Engineering an antibody Fv against the DnaG Toprim domain

The target is the Toprim domain of DNA primase DnaG from Caldivirga maquilingensis.

Target sequence: DTVIIVEGRADVVNLIKHGYRNVIAIEGASGGIPKTVIELSRRKTTIAFTDGDRGGEMILRELLKVADIDYIARAPP

Starting Fv, with VH and VL each numbered sequentially: VH: QVQLQESGPGLVKPSQTLSLTCSFSGFFSGMMIARVGWIRQPSGKGLEWLAHIDWEDEKYYNPSLKSRLTISKDTSKNQVSLKITSVTAADTAVYFCARVGLLRDTFKSWGQGTLVTVSS VL: DIQMTQSTSSLSASVGDRVTITCRASQSIGNYLNWYQQKPGKAVKLLIYWASSLQSGVPSRFSGSGSGTDYTLTISSLQQEDFATYFCQQDYSSPLTFGQGTKLEIK

The predicted pose of the binder on its target:
């Protein structure tokens, strides 16, 4: 099964509106990547879906250091 | 579900360059596989890792073959390519591409493989 | 380079048997050991990663164990669909290397 990991809740709402159901936000960026996200990435096929801005790039790089991400997708500007 | 598919020439003459392509389609246009690797299997023999490439274009090669291998990617076409120069009969094998884990080099899902025969 | 040795190249067994396939590394590999199944005409399938973790969708009759240099794959009750060749692979260090394979045949 496939899970999409996004930066925040606005991204979750947007993807759900477009028919995607397994979407998880990385809330708590101040505390690092949640353990639940890390563990999920080991069990499921995961897509890191980020904005192309500098903030999204920094969070993506942190995510890729600790989680087993399979695919990377970027939102159009 | 995302699937990988290898394509190659089938038959290549000795001393020529073997070119292979791994293609995929994803949920999103422009989606990248975080890391893709190539493995080969000569007939009736074991598996040999060749190379892999990640989303930041970092490249890793089997040292025993490094001088003859070039791995590259084309994100706009959702393709990863492998070239092997100066082929001989020893390069006859089934060639696989596979998704490779970022934290560990596990080959998580594999293509069906494509046979390449090196023959005069 | 880390050499992976599967001392048994071919093994005959019957449906219902408990089967153990072994794999030895030329040095300690810290449980960085994966198991794969290959059937003719089918894509290679990851079974076990990190020595003992079962890949999603793989039947629970498959299990992995071991540490250091010695690792095993166990099929607790062999099924007809389990006749295949099994490979171990280390991901401790480059180059990534595979065992020679153990072909499991029906008796």
């Amino acid at each position: 099964d496939t899970v999409i990991i996004v930066e925040g809740r606005a991204d979750v709402v947007n993807l759900i509106k477009h028919g995607y159901r397994n979407v998880i936000a990385i809330e708590g960026a101040s505390g690092g990547i949640p353990k639940t996200v890390i563990e999920l990435s080991r069990r499921k096929t995961t897509i890191a879906f980020t904005d192309g801005d500098r903030g999204g790039e920094m969070i993506l790089r942190e995510l890729l250091k600790v989680a087993d991400i399979d695919y990377i997708a970027r939102a159009p500007p | 579900q995302v699937q990988l598919q290898e394509s190659g020439p089938g038959l290549v003459k000795p001393s020529q360059t073997l070119s292979l392509t791994c293609s995929f389609s994803g949920f999103f246009s422009g989606m990248m596989i975080a890391r893709v690797g190539w493995i080969r299997q000569p007939s009736g023999k074991g598996l040999e890792w060749l190379a892999h490439i990640d989303w930041e274009d970092e490249k890793y090669y089997n040292p025993s073959l490094k001088s003859r291998l070039t791995i590259s990617k084309d994100t706009s076409k959702n393709q990863v390519s492998l070239k092997i120069t100066s082929v001989t009969a020893a390069d006859t094998a089934v060639y696989f591409c596979a998704r490779v884990g970022l934290l560990r080099d596990t080959f998580k899902s594999w293509g069906q493989g494509t046979l390449v025969t090196v023959s005069s | 380079d880390i050499q992976m040795t599967q001392s048994t190249s071919s093994l005959s067994a019957s449906v219902g048997d408990r089967v153990t396939i072994t794999c030895r590394a030329s040095q300690s590999i810290g449980n960085y050991l994966n198991w794969y199944q290959q059937k003719p005409g089918k894509a290679v399938k990851l079974l076990i990663y990190w020595a003992s973790s079962l890949q999603s969708g793989v039947p629970s009759r498959f299990s992995g164990s071991g540490s250091g240099t010695d690792y095993t794959l166990t099929i607790s009750s062999l099924q007809q669909e389990d006749f295949a060749t099994y490979f171990c692979q280390q991901d401790y260090s480059s180059p990534l290397t595979f065992g020679q394979g153990t072909k499991l045949e029906i008796k």

All structures here, and all judgments of whether a change strengthens, weakens or preserves binding, come from computation rather than measurement.

1. The first mutant combines VH A34T, R99N and L102I with VL L96V, and is predicted to bind more tightly than the starting Fv, the initial reference. VH T34 keeps alanine's backbone hydrogen bond with target D70, adds side-chain bonds to the backbone of target I69 and D70, and lies against the whole stretch from I69 to I72. VH N99 trades a salt bridge to target D70 for a hydrogen bond, VH I102 stays against target L64, and VL position 96 makes no lasting contact. Threonine's closer fit is a plausible cause, although no substitution is isolated. This mutant becomes the reference.

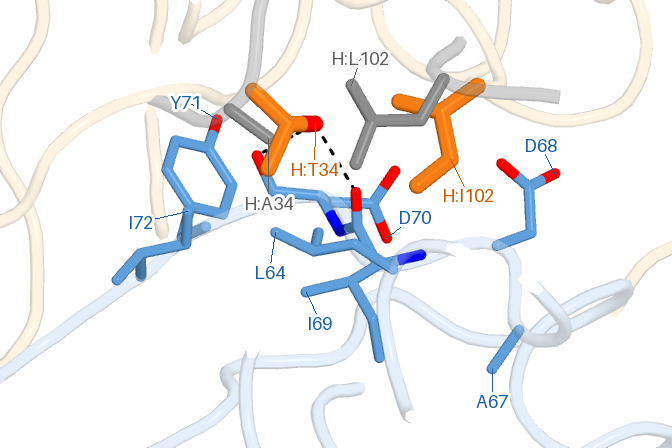
VH A34T and L102I beside target L64 and A67 to I72, with old side chains gray, new ones orange and target residues blue. Each close-up shows one of several predicted models, with close polar atoms joined by dashes; some don't hold up in repeat predictions, and the text doesn't count them.

2. VH T34D with VL Y49A gives a far poorer predicted binder, and the reference stands. The complex cannot be modelled reliably, so any explanation rests on the old contacts. Aspartate would put a negative charge in a snug site beside target D70, while alanine removes the ring that lay against target R42 and R43. Either could be responsible.

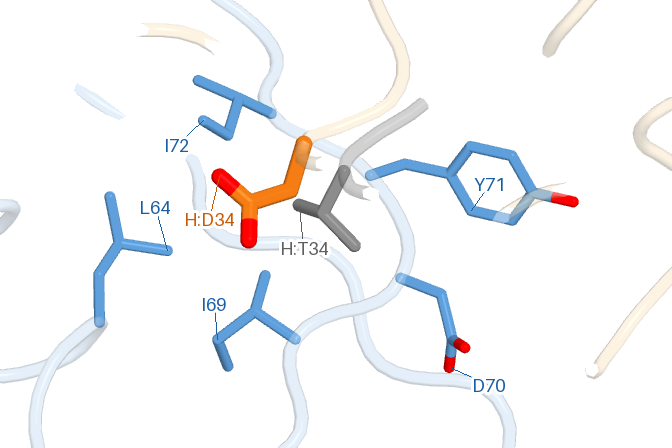
VH T34D with target L64 and I69 to I72.

3. The mutant carrying VH T34M and I102Y is predicted to bind much more weakly and is discarded. No dependable binding geometry emerges. Methionine lacks the hydroxyl that bonded to the target backbone, and tyrosine needs more room than isoleucine beside target L64 and D68, so lost bonds and crowding are both possible.

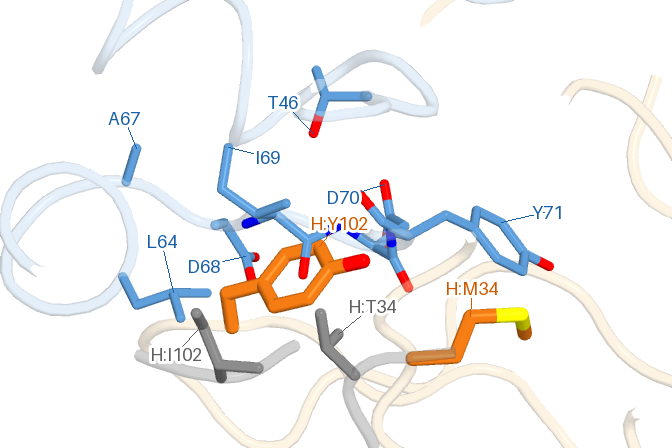
VH T34M and I102Y, superimposed on the reference pose, near target L64 and A67 to Y71.

4. VH L103Y alone yields a poorer predicted binder, so leucine stays. Leucine rests against target V66, A67 and D68, whereas tyrosine leaves D68 and bonds to the backbone of target K65 and V66. Elsewhere, VH K108 loses its bond to the target D68 backbone and VH M32 its packing against target I72. The new hydrogen bonds apparently do not repay the cost of accommodating the ring.

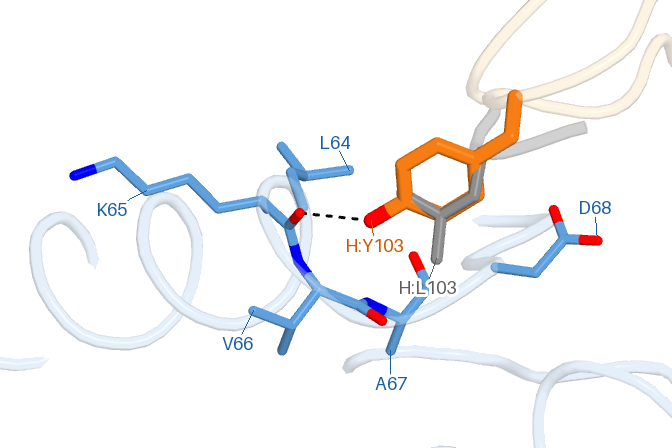
VH L103Y with target L64 to D68.

5. With VH I33V and VL Q55R, the Fv is predicted to bind more tightly, and both substitutions enter the reference. VH V33 touches target Y71 as isoleucine did. VL R55 extends its contact from target R43 to K44 and bonds to the backbone of R42 in place of R43, while its neighbour VL S56 gains hydrogen bonds to target D1 and K44. Arginine can suit a basic patch by reaching backbone carbonyls. The contacts point to the VL change, but its effect is not separated from that of the valine.

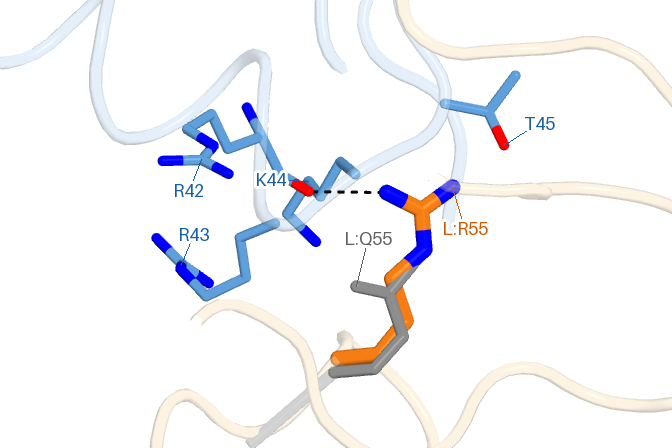
VL Q55R with target R42, R43, K44 and T45.

6. VH W55R leaves predicted binding about the same and is not adopted. Tryptophan touches target L64 and I72; arginine keeps L64, presumably through its aliphatic stem. Hydrogen bonds are both gained and lost elsewhere. An aromatic ring seems dispensable at this CDR-H2 position.

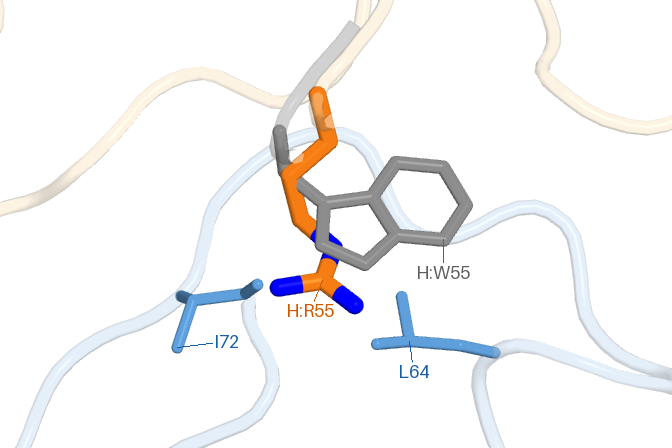
VH W55R with target L64 and I72.

7. Pairing VL R55N with S56D produces a far poorer predicted binder, which is set aside. The shorter VL N55 loses arginine's hold on target R42 to K44. VL D56 gives up serine's hydrogen bonds and brings a negative charge close to target D1. Lost CDR-L2 contacts and repulsion probably both contribute: basic neighbours on the target do not guarantee that an acid will fit.

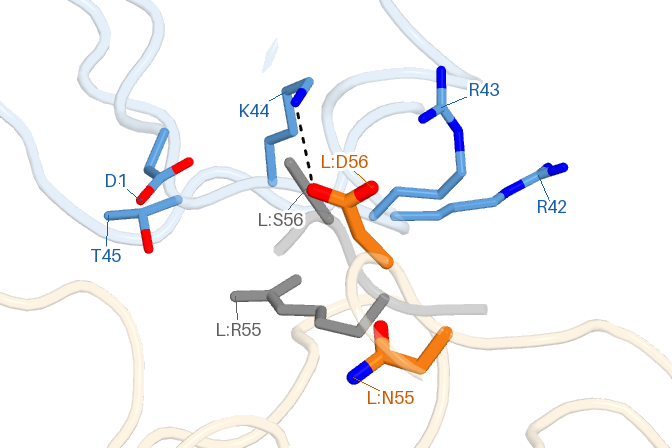
VL R55N and S56D with target D1 and R42 to T45.

8. The VH M32E mutant is predicted to bind about as tightly as the reference, which is retained. Glutamate exchanges methionine's packing against target I72 for a salt bridge with target R74, and the backbone hydrogen bond to I72 persists. Either the side-chain interactions are of similar value, or this position contributes mainly through its backbone.

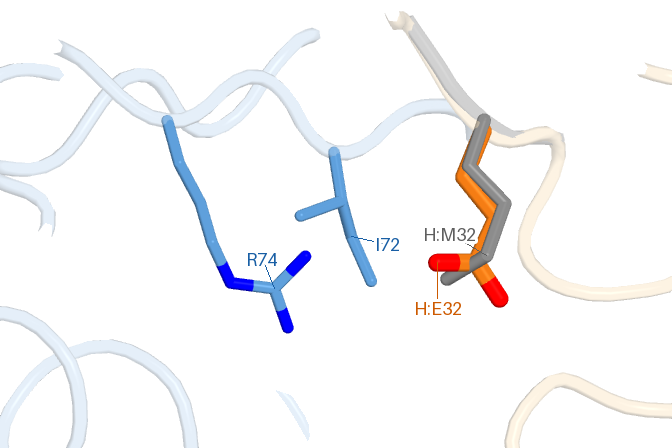
VH M32E with target I72 and R74.

9. VH T34A and G101L together make a much poorer predicted binder, and neither is kept. VH A34 retains the main-chain bond to target D70 but loses the hydroxyl's bonds and much of threonine's packing. VH L101 presses against target D68, which glycine only grazed, while VH I102 loses its contacts with that aspartate and VH K108 its salt bridge to it. The loss may reflect a looser CDR-H1, a displaced CDR-H3, or both.

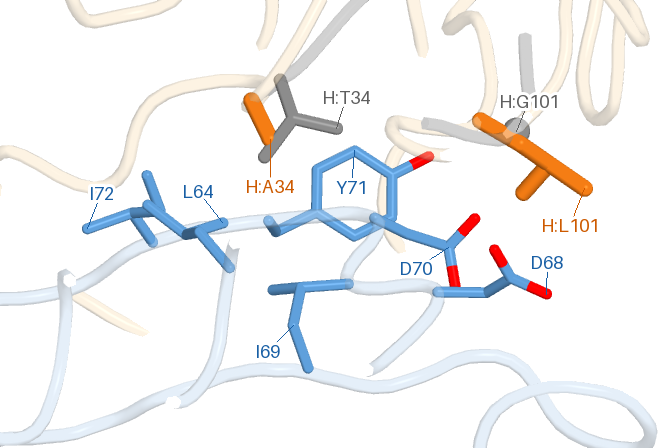
VH T34A and G101L with target L64 and D68 to I72.

10. An Fv bearing VH F28L and N99E is predicted to bind far more weakly and is dropped. Its placement on the target is uncertain. In the reference, VH F28 covers a hydrophobic patch formed by target I4, L15, Y20, I47, F49 and A73, which leucine may fill less well. VH E99 would also set a like charge beside target D70, where asparagine made a hydrogen bond.

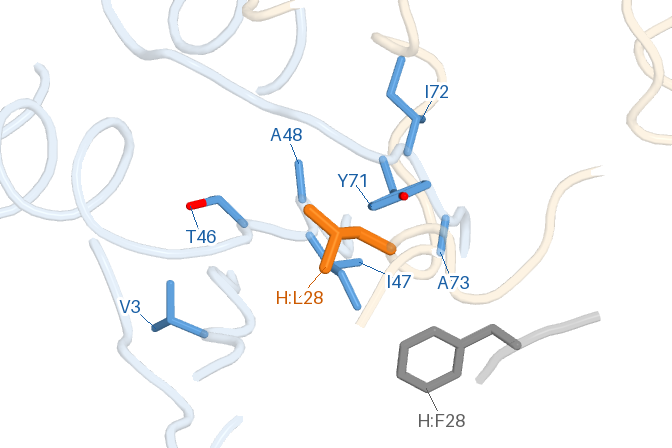
VH F28L, superimposed on the reference pose, near target T46 to A48 and Y71 to A73.

11. VH L103T gives a better predicted binder and becomes the reference. Threonine keeps leucine's contact with target V66 and replaces packing against A67 and D68 with side-chain and backbone hydrogen bonds to D68. VH K108 loses its salt bridge to target D68 but bonds to the backbone of target K44, and VH S109 bonds to target T45. A compact side chain branched at its β-carbon seems to seat CDR-H3 well against this target loop.

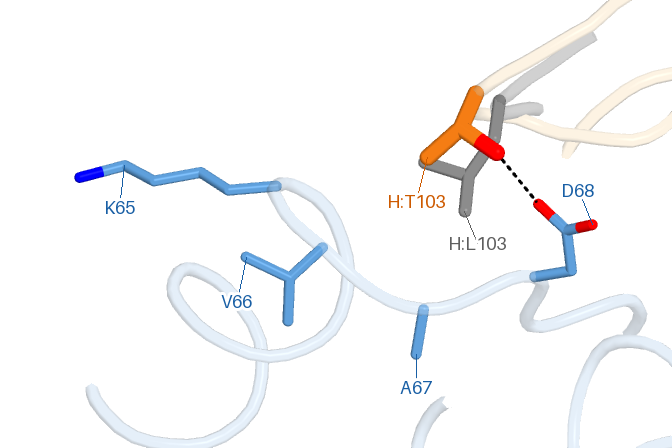
VH L103T with target K65 to D68.

12. Combining VH T103I with VL Y49F leaves predicted binding essentially unchanged, and the reference stays. VH I103 loses the hydroxyl bond to target D68 but keeps the backbone bond and adds packing against target A67 and D68. VL F49 loses the bond to target E39 while still lying against R42 and R43. Unless opposing effects cancel, neither hydroxyl is essential, and the branched shape shared by threonine and isoleucine may matter more at VH position 103.

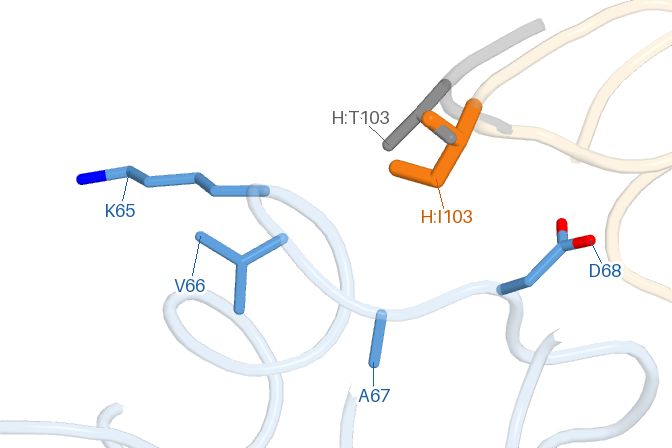
VH T103I with target K65 to D68.

13. The double mutant VH T103Y and K108Y is predicted to bind much more weakly and is not carried forward. VH Y103 still touches target V66 but no longer bonds to D68. VH K108 had formed a salt bridge with target D70 and bonded to the backbone of target S41, K44 and D68; tyrosine instead engages target R42 and D68. Losing the lysine network is probably costly, but tyrosine at VH position 103 was already unfavorable in mutant 4 and may share the blame.

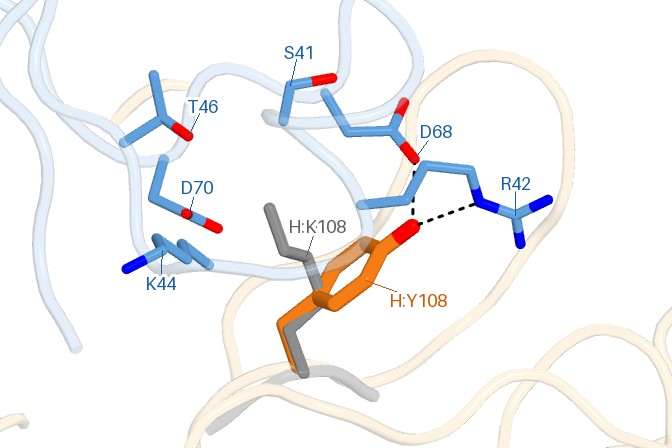
VH K108Y with target S41, R42, K44, D68 and D70.

14. The reversion VH N99R makes a poorer predicted binder, so asparagine remains. Arginine gains a salt bridge with target D70 but lacks asparagine's hydrogen bond to target Y71. VH F24 also parts from Y71, and VH T103 loses its contact with target V66 and its side-chain bond to D68. The longer side chain appears to disturb its neighbours by more than the charge pairing is worth.

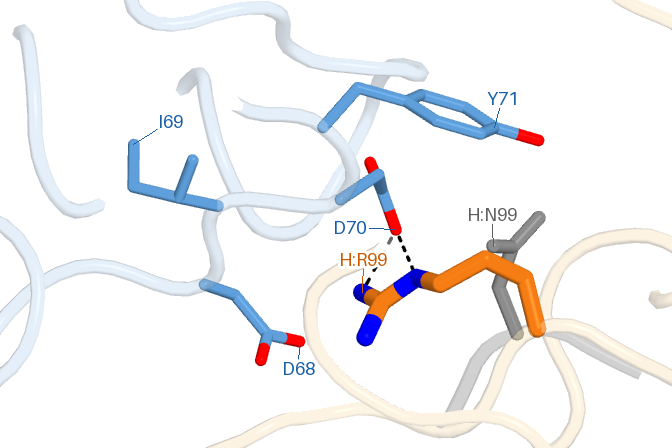
VH N99R with target D68 to Y71.

15. With VH F28L, T34S, N99R and G101R, the Fv is predicted to bind far more weakly, and the reference is unchanged. There is no trustworthy model of the new contacts. Leucine offers less surface to the target's hydrophobic patch, serine lacks threonine's methyl group, and the arginines add bulk near target D68 and D70. Only VH N99R has been examined alone, so the large loss cannot be apportioned.

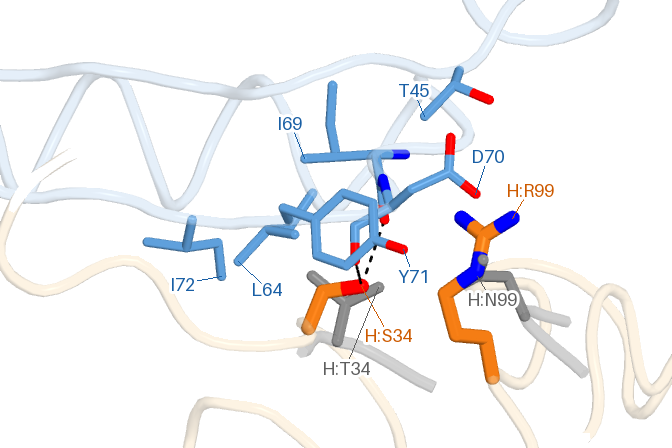
VH T34S and N99R with target T45, L64 and I69 to I72.

16. VH F28M and G30V, together with VL Y49E and S56W, give a far poorer predicted binder, also discarded. Its orientation on the target is unresolved, leaving several possible causes. VH M28 removes the ring from the hydrophobic patch, and VH V30 may restrict the CDR-H1 backbone. VL E49 could repel target E39, and VL W56 puts a bulky group where serine bonded to target K44.

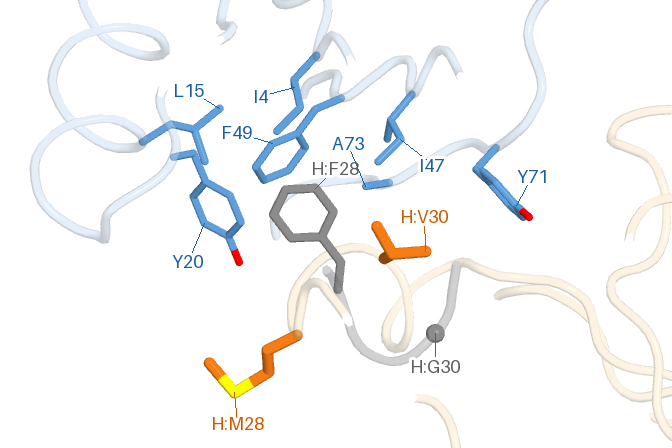
VH F28M and G30V with target I4, L15, Y20, I47, F49, Y71 and A73.

17. VH F27V is a comparable predicted binder and does not replace the reference. Valine keeps contact with target Y20 and I47 but loses phenylalanine's reach to target T2 and I4, along with the backbone bond to Y20. Those additional contacts appear to contribute little.

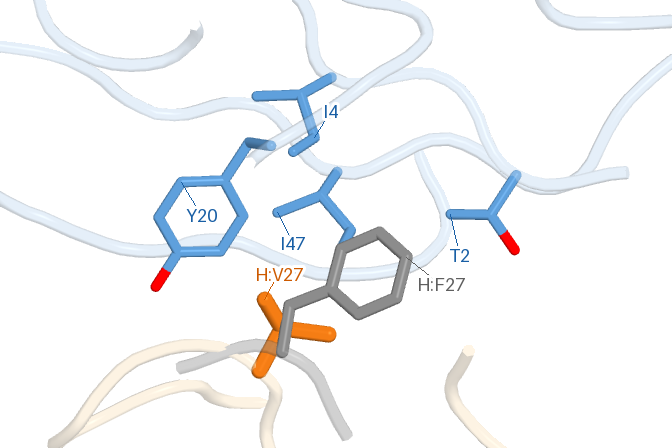
VH F27V with target T2, I4, Y20 and I47.

The best design overall is mutant 11, which is predicted to bind far more tightly than the starting Fv and has a confidently modelled interface. It carries VH I33V, A34T, R99N, L102I and L103T, with VL Q55R and L96V.

Final sequence: VH: QVQLQESGPGLVKPSQTLSLTCSFSGFFSGMMVTRVGWIRQPSGKGLEWLAHIDWEDEKYYNPSLKSRLTISKDTSKNQVSLKITSVTAADTAVYFCANVGITRDTFKSWGQGTLVTVSS VL: DIQMTQSTSSLSASVGDRVTITCRASQSIGNYLNWYQQKPGKAVKLLIYWASSLRSGVPSRFSGSGSGTDYTLTISSLQQEDFATYFCQQDYSSPVTFGQGTKLEIK

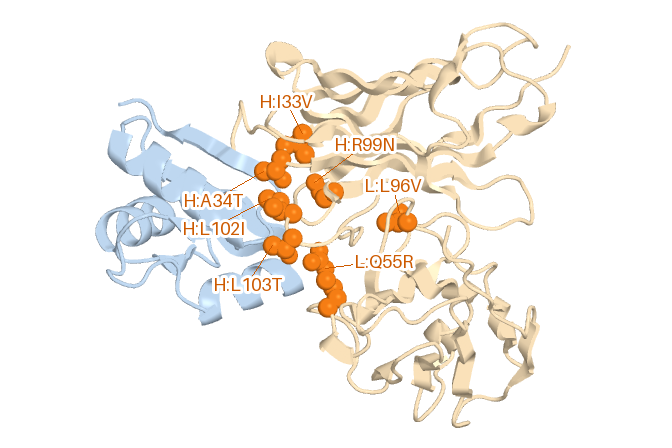
The final complex, with the target pale blue, the Fv pale orange and side chains that differ from the start as orange spheres.

The predictions favor a binder whose CDR-H1 pairs with the target backbone at D70 and I72 and covers the adjoining hydrophobic patch. Threonine, which both packs and bonds to backbone, is the preferred residue at VH position 34, and phenylalanine at VH position 28, although both were changed only alongside other positions. In CDR-H3, the predictions favor asparagine over arginine at VH 99, glycine at VH 101, an aliphatic residue against target L64 at VH 102, a β-branched residue at VH 103, and lysine near target D70 at VH 108. Along target R42 to K44, they favor an aromatic ring at VL 49, with arginine and serine at VL 55 and 56 bonding to the target backbone.

VH positions 27, 32 and 55 each tolerate a quite different side chain. The changes to avoid, inferred largely from combined substitutions, are acidic residues near target D70, D1 or E39, loss of the ring at VH 28, and added bulk against the target loop around D68. A new salt bridge or hydrogen bond is not enough to improve predicted binding; the side chain must also fit among its neighbours.